Scientist: The target is Gene 42 protein: MPQAKVVLPAPNGLDEELMGLAIYKLNELGTLEGNEIGVYTAERPDNVPEDCPDNMVFLEFRASVIPYLGRR

The starting nanobody, numbered sequentially along its chain, is: DVQLVESGGGLVQPGGSLRLSCAASGDVDRINILGWYRQAPGKQRELVATIYRSGTTIYADSVKGRFTISRDNAKNTVYLQMNSLRPEDTAVYYCNAVIFLSPTRARLYWGQGTLVTVSS

Predicted complex (target, then binder):
């Protein structure tokens, strides 16, 4: 089963605006199949902007998707 | 559990207006995020508008200035006012609700959709 994931900076931890952005980005990867999103602590990505603080917390959002091109 | 029921879809001429409603029932006090998505035939489902518990709203660029999302907390209903409709707005519109089940899990709920057709 395909699983999509998005890693986002979480300066205030998980909040409504961050979850909304995660859902938006996950939906760009495919149709959300399972109706649940798991949230995990993530390591700092390699290509963050230079002005991103060193102590920034990152969260990873995972969901099952049906890829767009394979289905309607 | 949350149940979402959309209404207000229909056939409208270009330049016209429609107001979609989404009535929420069940665990409505737990809803953190409400929104509207749409899906046209052969296309990916896309975000139209989101409203947070704080009242903050977000819109897709394609609908900014034409669509307005709002909510009535007393009726547990979210609305989408659609003005200046274009044929490209033709789609099934889905209401969406998000509940944070825990610090590490969120659950999404979807309605069955309401069809909006914009055609002369």
């Amino acid at each position: 089963m395909p699983q999509a994931k998005v890693v986002l900076p979480a300066p205030n931890g998980l909040d409504e605006e961050l979850m909304g952005l995660a859902i938006y980005k996950l939906n760009e990867l495919g149709t959300l199949e399972g109706n649940e999103i798991g949230v995990y602590t993530a390591e700092r990505p390699d290509n963050v902007p230079e002005d991103c603080p060193d102590n920034m917390v990152f969260l990873e959002f995972r969901a099952s998707v049906i890829p767009y091109l394979g289905r309607r | 559990d949350v149940q979402l029921v959309e209404s207000g879809g229909g056939l409208v001429q270009p330049g016209g207006s429609l107001r979609l409603s989404c009535a929420a029932s069940g665990d409505v006090d737990r809803i953190n995020i409400l929104g509207w998505y749409r899906q046209a035939p052969g296309k990916q489902r896309e975000l139209v508008a989101t409203i947070y518990r704080s009242g903050t709203t977000i819109y897709a660029d394609s609908v900014k200035g034409r669509f307005t999302i709002s909510r009535d907390n007393a009726k547990n209903t979210v609305y989408l006012q659609m003005n200046s409709l274009r044929p490209e707005d033709t789609a099934v519109y889905y209401c969406n609700a998000v509940i944070f089940l825990s610090p590490t899990r969120a659950r999404l709920y979807w309605g069955q959709g309401t069809l909006v057709t914009v055609s002369s």

Every effect on binding discussed here is a prediction from computed structures, with nothing measured.

What happens with I58W? The binder's I58, in CDR2, has no steady contact with the target.

Colleague: Predicted binding is stronger, and this mutant becomes the incumbent, the design that further edits build on. W58 rests against Y24 on the target's helix. The broad indole ring probably reaches an aromatic surface that isoleucine cannot.

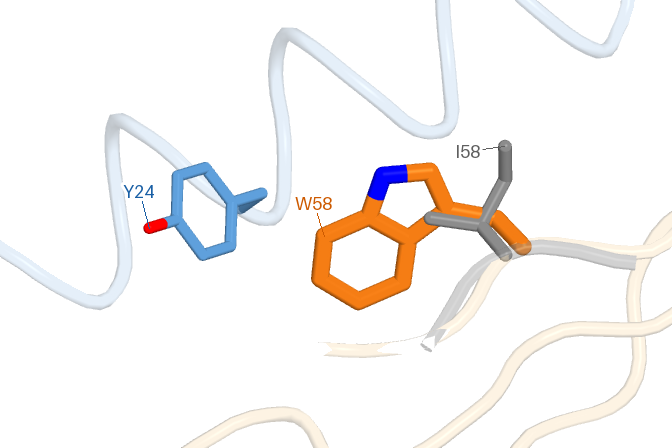
The binder edit I58W is shown beside target Y24, with the old side chain gray, the new one orange and the target blue. The close-ups each come from a single predicted structure, whose polar contacts are dashed; the text goes by what most predictions agree on, which may be fewer bonds.

Scientist: Also in CDR2, S54 only grazes the target's E16. How does S54N fare?

Colleague: It scores about level with the incumbent, so serine stays. N54 has no lasting target contact, which suggests that its amide finds no useful partner.

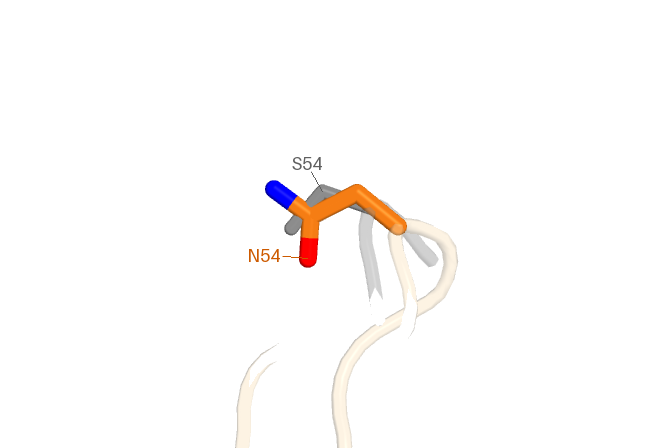
The binder edit S54N is shown, with no target residue close enough to draw.

Scientist: In CDR3, F100 lies against the target's D15, E16 and M19. What about F100I?

Colleague: The calculation favors it, and it is carried forward. I100 keeps target E16 and M19 but leaves D15. Elsewhere, binder Y52 gains contact with target G20, and binder S54 gains a backbone hydrogen bond to target E16. That glutamate loses its hydrogen bond and packing with binder N32 and its salt bridge with binder R53. A smaller hydrophobic residue may let the loops settle better against the helix, though these mixed changes give no single explanation.

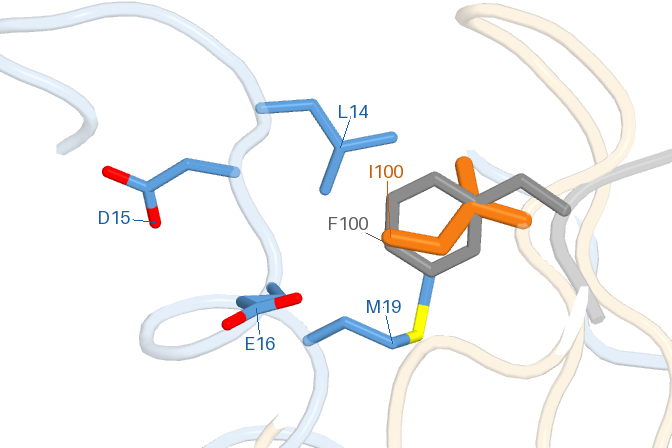
The binder edit F100I is shown with target L14, D15, E16 and M19.

Scientist: T104 in CDR3 makes a backbone-to-backbone hydrogen bond with the target's V39. What does T104F do?

Colleague: It is expected to hurt, so threonine remains. F104 makes the same bond, and the contacts do not explain the loss. Possibly a β-branched residue suits this stretch of backbone better, or the ring finds nowhere to bury itself.

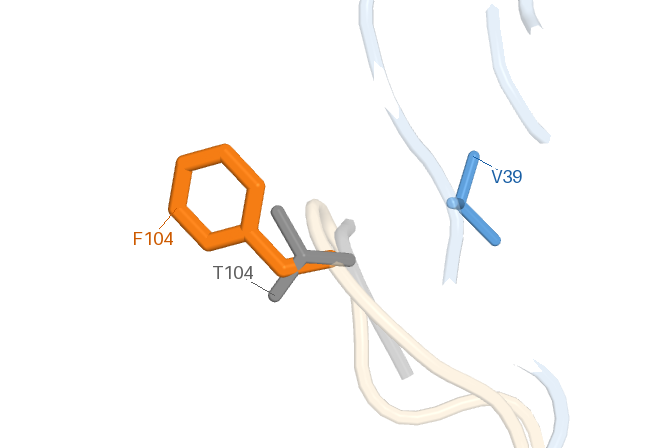
The binder edit T104F appears beside target V39.

Scientist: Its neighbor R105 forms a salt bridge with E36 on the target's strand. And R105Y?

Colleague: That is predicted to be tolerated, without displacing the incumbent. Y105 hydrogen-bonds to target E36 and leans against it, which may make up for the lost charge pair.

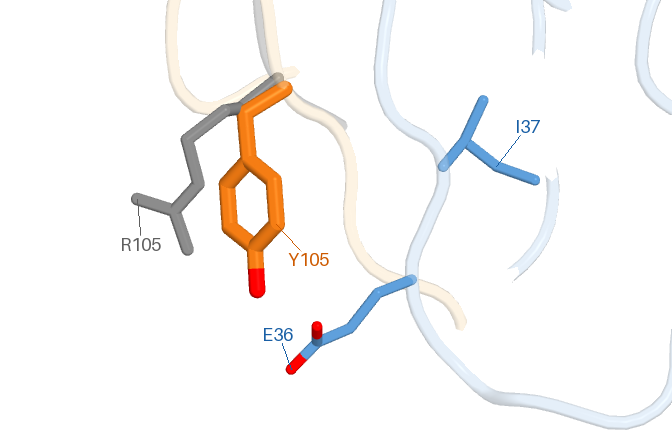
The binder edit R105Y is drawn with target E36 and I37.

Scientist: Back in CDR2, Y52 touches the target's E16, E17 and G20. How does Y52T compare?

Colleague: This mutant scores above the incumbent and replaces it. T52 touches only target E16. Binder N32 regains its hydrogen bond and packing with that glutamate, and binder Y37 gains a hydrogen bond to target N27. In exchange, binder I33 leaves target E16, binder R107 leaves target N35, and binder R45 loses its backbone hydrogen bond to target N27. Removing the bulky ring perhaps lets the surrounding residues fit the helix more comfortably.

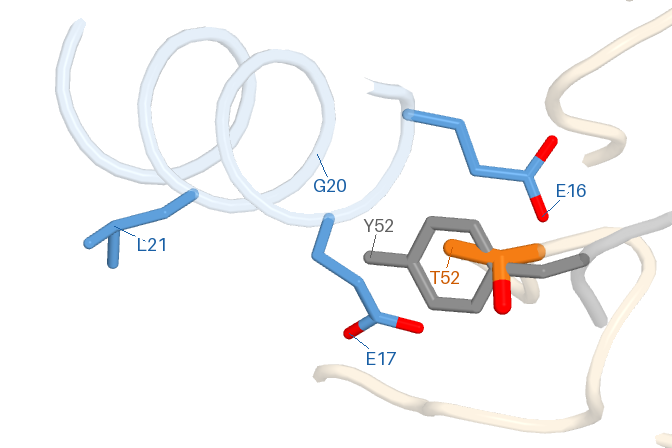
The binder edit Y52T is shown with target E16, E17, G20 and L21.

Scientist: S102 in CDR3 just brushes the target's L14. What comes of S102D?

Colleague: Predicted binding hardly moves, and the edit is not kept. D102 has the same faint contact, so the added charge probably stays in water at the edge of the interface.

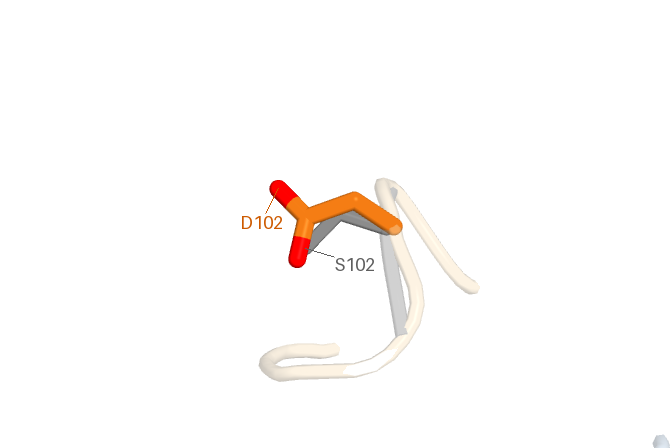
The binder edit S102D is shown, with no target residue near enough to include.

Scientist: L108 in CDR3 sits against the target's N35, E36 and I37, and its backbone hydrogen-bonds to that of N35. What about L108V?

Colleague: Predicted binding is far weaker, so leucine stays. V108 retains the backbone bond and touches the same residues, so the contacts alone do not account for a drop this large. Valine is shorter and branches closer to the backbone, and it may fail to fill the space that leucine occupies beside the strand.

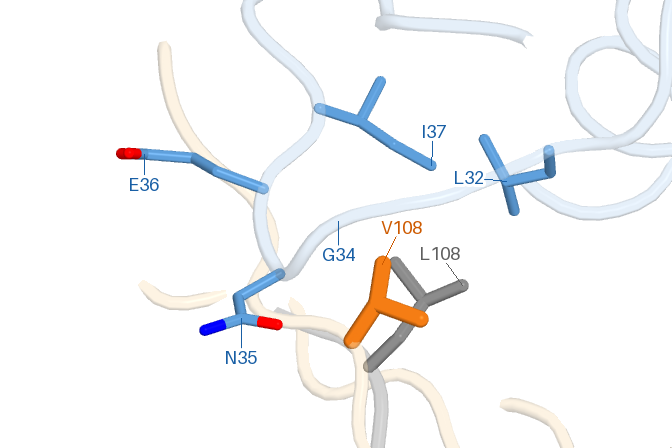
The binder edit L108V appears among target L32, G34, N35, E36 and I37.

Scientist: In the incumbent, I100 contacts the target's L14, E16 and M19. How does I100N turn out?

Colleague: It is predicted to be damaging and is dropped. N100 only skims target M19, and binder N32 loses its hydrogen bond to target E16. New contacts appear from binder I33 to target G20 and from binder R107 to target N35. A polar amide is probably a poor cover for the greasy patch formed by the target's leucine and methionine.

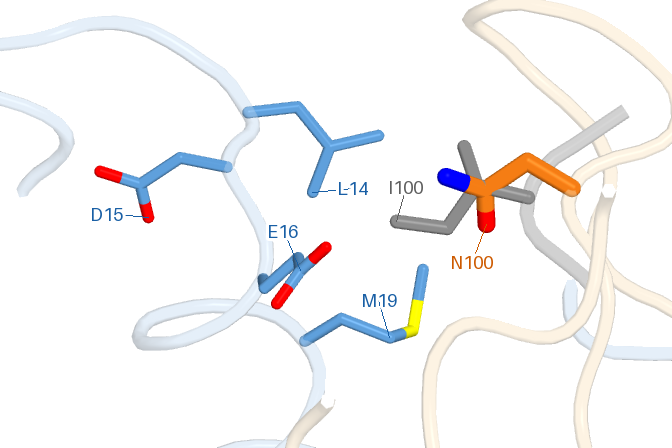
The binder edit I100N is drawn with target L14, D15, E16 and M19.

Scientist: A106 in CDR3 touches the target's M19 and pairs its backbone with target I37. What does A106V give?

Colleague: The calculation has no real preference, so alanine remains. V106 keeps both interactions and adds packing against target I37. Binder R107 also meets target N35, while binder I100 loses target E16. There seems to be room for valine, with the gains and losses roughly cancelling.

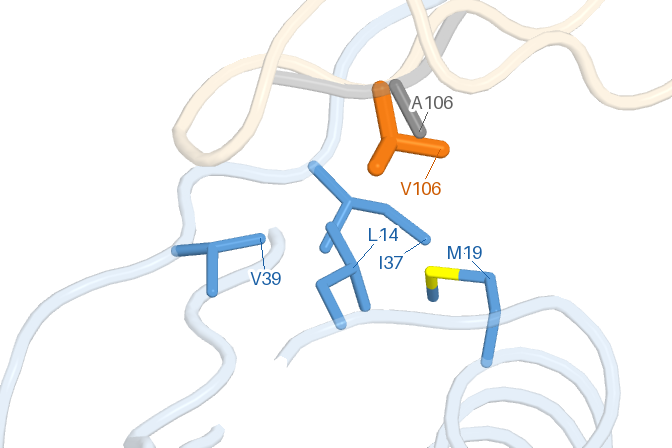
The binder edit A106V is shown with target L14, M19, I37 and V39.

Scientist: V98, near the start of CDR3, rests on I23 of the target's helix. What happens with V98W?

Colleague: It scores far below the incumbent, and valine is retained. W98 reaches target L32 and I37 as well as I23, and binder R107 gains packing against target E36. However, binder R45 loses a hydrogen bond to the backbone of target L32, binder T52 leaves target E16, and binder L108 leaves target E36. The indole is probably too large for this space and pushes other parts of the interface out of place.

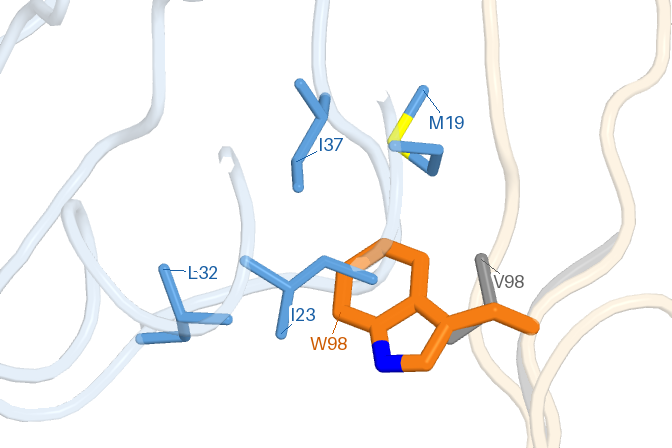
The binder edit V98W appears with target M19, I23, L32 and I37.

Scientist: Returning to the binder's A106, with its contact to target M19 and backbone bond to target I37, how about A106L?

Colleague: Leucine is predicted to be tolerated but is not adopted. It preserves the backbone bond and touches target M19, I37, V39 and F61. Binder N32 and V98 gain contact with target M19, and binder R107 with target N35, while binder I100 again loses target E16. As with valine, the site appears to accept extra bulk without rewarding it, so touching more residues need not improve predicted binding.

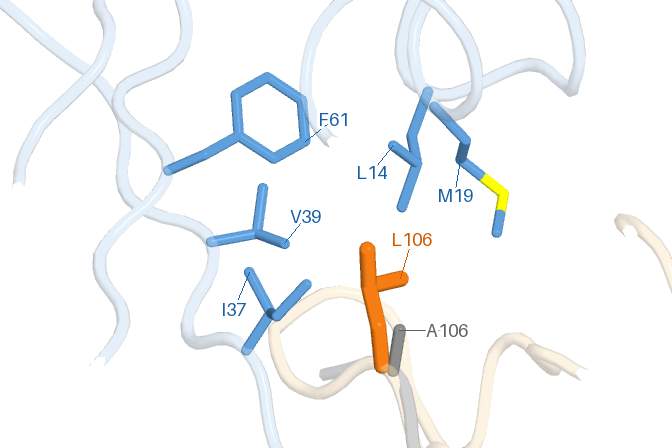
The binder edit A106L is drawn with target L14, M19, I37, V39 and F61.

Scientist: R107 in CDR3 has a salt bridge to the target's E36. What is the effect of R107T?

Colleague: It comes out about even in the calculation, and arginine stays. T107 makes only glancing contact with target N35 and E36, and the binder's framework Q44 loses contact with target Y68. The bridge may be worth little because it is exposed to water, or because binder R105 still pairs with the same glutamate.

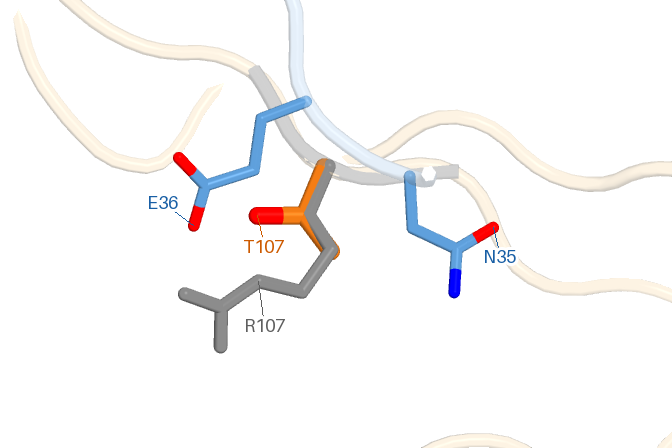
The binder edit R107T is shown beside target N35 and E36.

Scientist: T56 in CDR2 lies against the target's E17 and hydrogen-bonds to it. How does T56R do?

Colleague: It is expected neither to help nor to hurt, leaving the incumbent in place. R56 still touches target E17, with a salt bridge replacing the hydrogen bond. The cost of dehydrating and ordering a long charged side chain may offset the attraction.

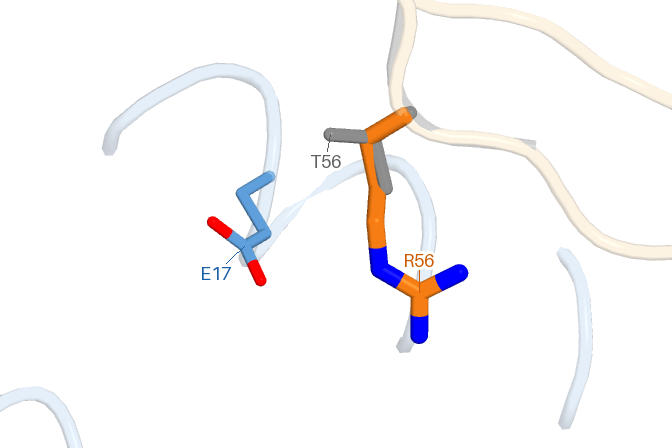
The binder edit T56R appears next to target E17.

Scientist: P103 in CDR3 is only just in reach of the target's L14 and V39. What about P103I?

Colleague: Predicted binding is essentially unchanged, so proline is kept. I103 has the same marginal contacts, suggesting that its hydrophobic surface is poorly placed to meet the target.

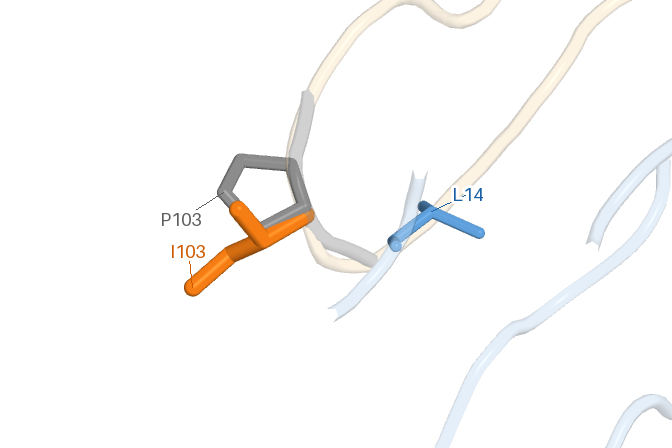
The binder edit P103I is drawn near target L14.

Scientist: R53 in CDR2 makes a backbone hydrogen bond to the target's E16. What follows from R53N?

Colleague: The mutant scores alongside the incumbent and is not carried forward. N53 keeps the backbone bond and adds a side-chain hydrogen bond and packing with target E16. These may simply balance the loss of a positive charge near an acidic surface.

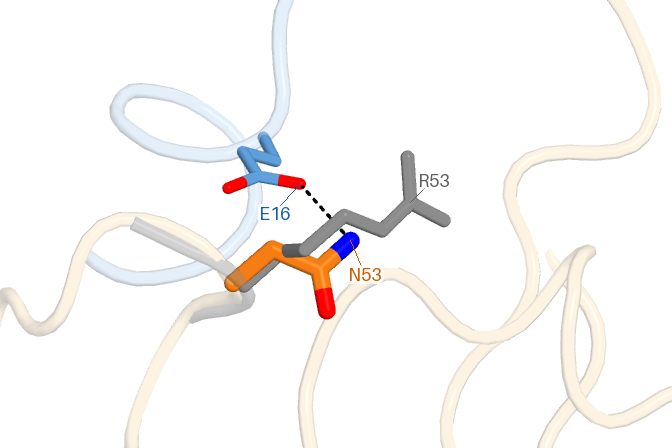
The binder edit R53N is shown with target E16.

Scientist: What if the binder's P103, lightly touching target L14 and V39, takes the edit P103H?

Colleague: That is predicted to be neutral, and the incumbent stands. H103 also only brushes those residues, so its polar ring apparently finds no partner.

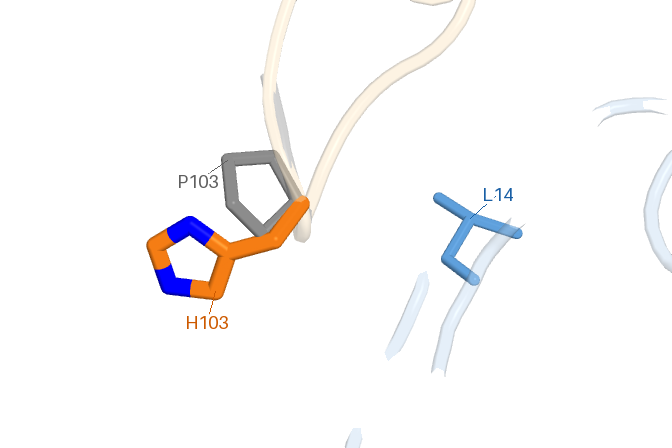
The binder edit P103H appears near target L14.

Scientist: And P103V, replacing that same proline at the fringe of target L14 and V39?

Colleague: The calculation sees little difference, so proline remains. V103 is just as loosely in touch with them. With isoleucine, histidine and valine all behaving alike, this side chain probably contributes little to the interface.

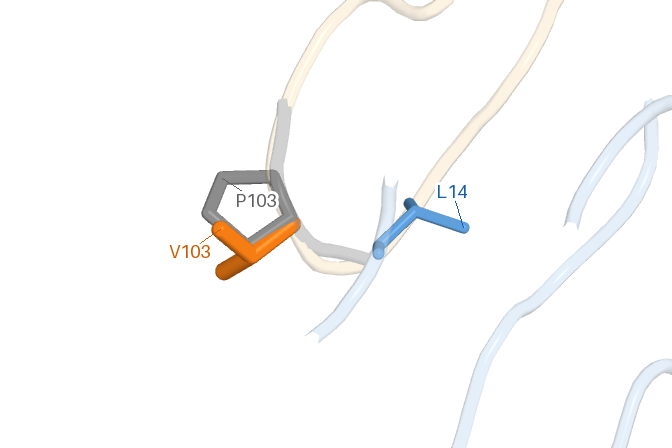
The binder edit P103V is shown beside target L14.

Scientist: Which design comes out best overall?

Colleague: The one carrying I58W, F100I and Y52T. It scores far above the starting nanobody, and its interface is predicted with confidence.

Its sequence is: DVQLVESGGGLVQPGGSLRLSCAASGDVDRINILGWYRQAPGKQRELVATITRSGTTWYADSVKGRFTISRDNAKNTVYLQMNSLRPEDTAVYYCNAVIILSPTRARLYWGQGTLVTVSS

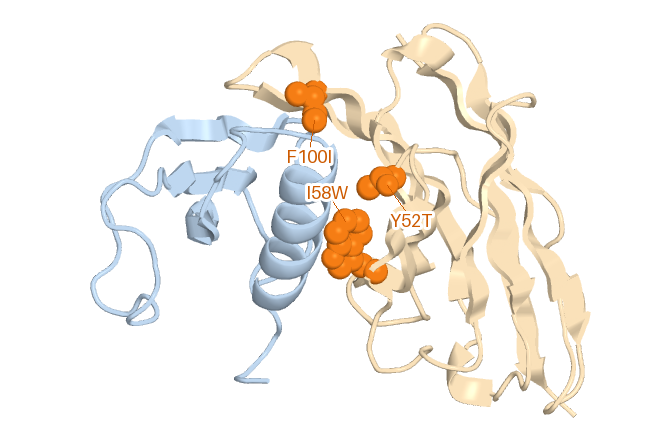
The whole final complex is shown with the target pale blue, the binder pale orange and the side chains that differ from the start as orange spheres.

Scientist: What does this target want from a binder?

Colleague: Along its helix, the predictions favor side chains matched to the available space. A large aromatic suits binder position 58, where tryptophan ends up against target E17, G20, L21 and Y24. Small threonine is preferred to tyrosine at binder position 52. Compact hydrophobic residues suit binder positions 98 and 100, with valine on target I23 and isoleucine on target L14, E16 and M19.

Along the target's strand and the adjoining loop, the modeled interface pairs the backbones of binder T104, A106 and L108 with target V39, I37 and N35, respectively. The calculation favors keeping threonine at 104 and especially leucine at 108, while 106 accepts alanine, valine or leucine. The binder's framework Y37, Q44, R45 and L47 and its CDR1 N32 and I33 also contact the target, but no mutant tests what they need.

The predictions argue most strongly against tryptophan at binder position 98 and valine at 108, and also against a polar amide at 100 and phenylalanine at 104. They are largely indifferent to the edits tried at the binder's peripheral positions 54, 102 and 103, and to the individual charge changes at 53, 56, 105 and 107. Despite the acidic residues on this face of the target, they favor a good steric and hydrophobic fit over an extra salt bridge.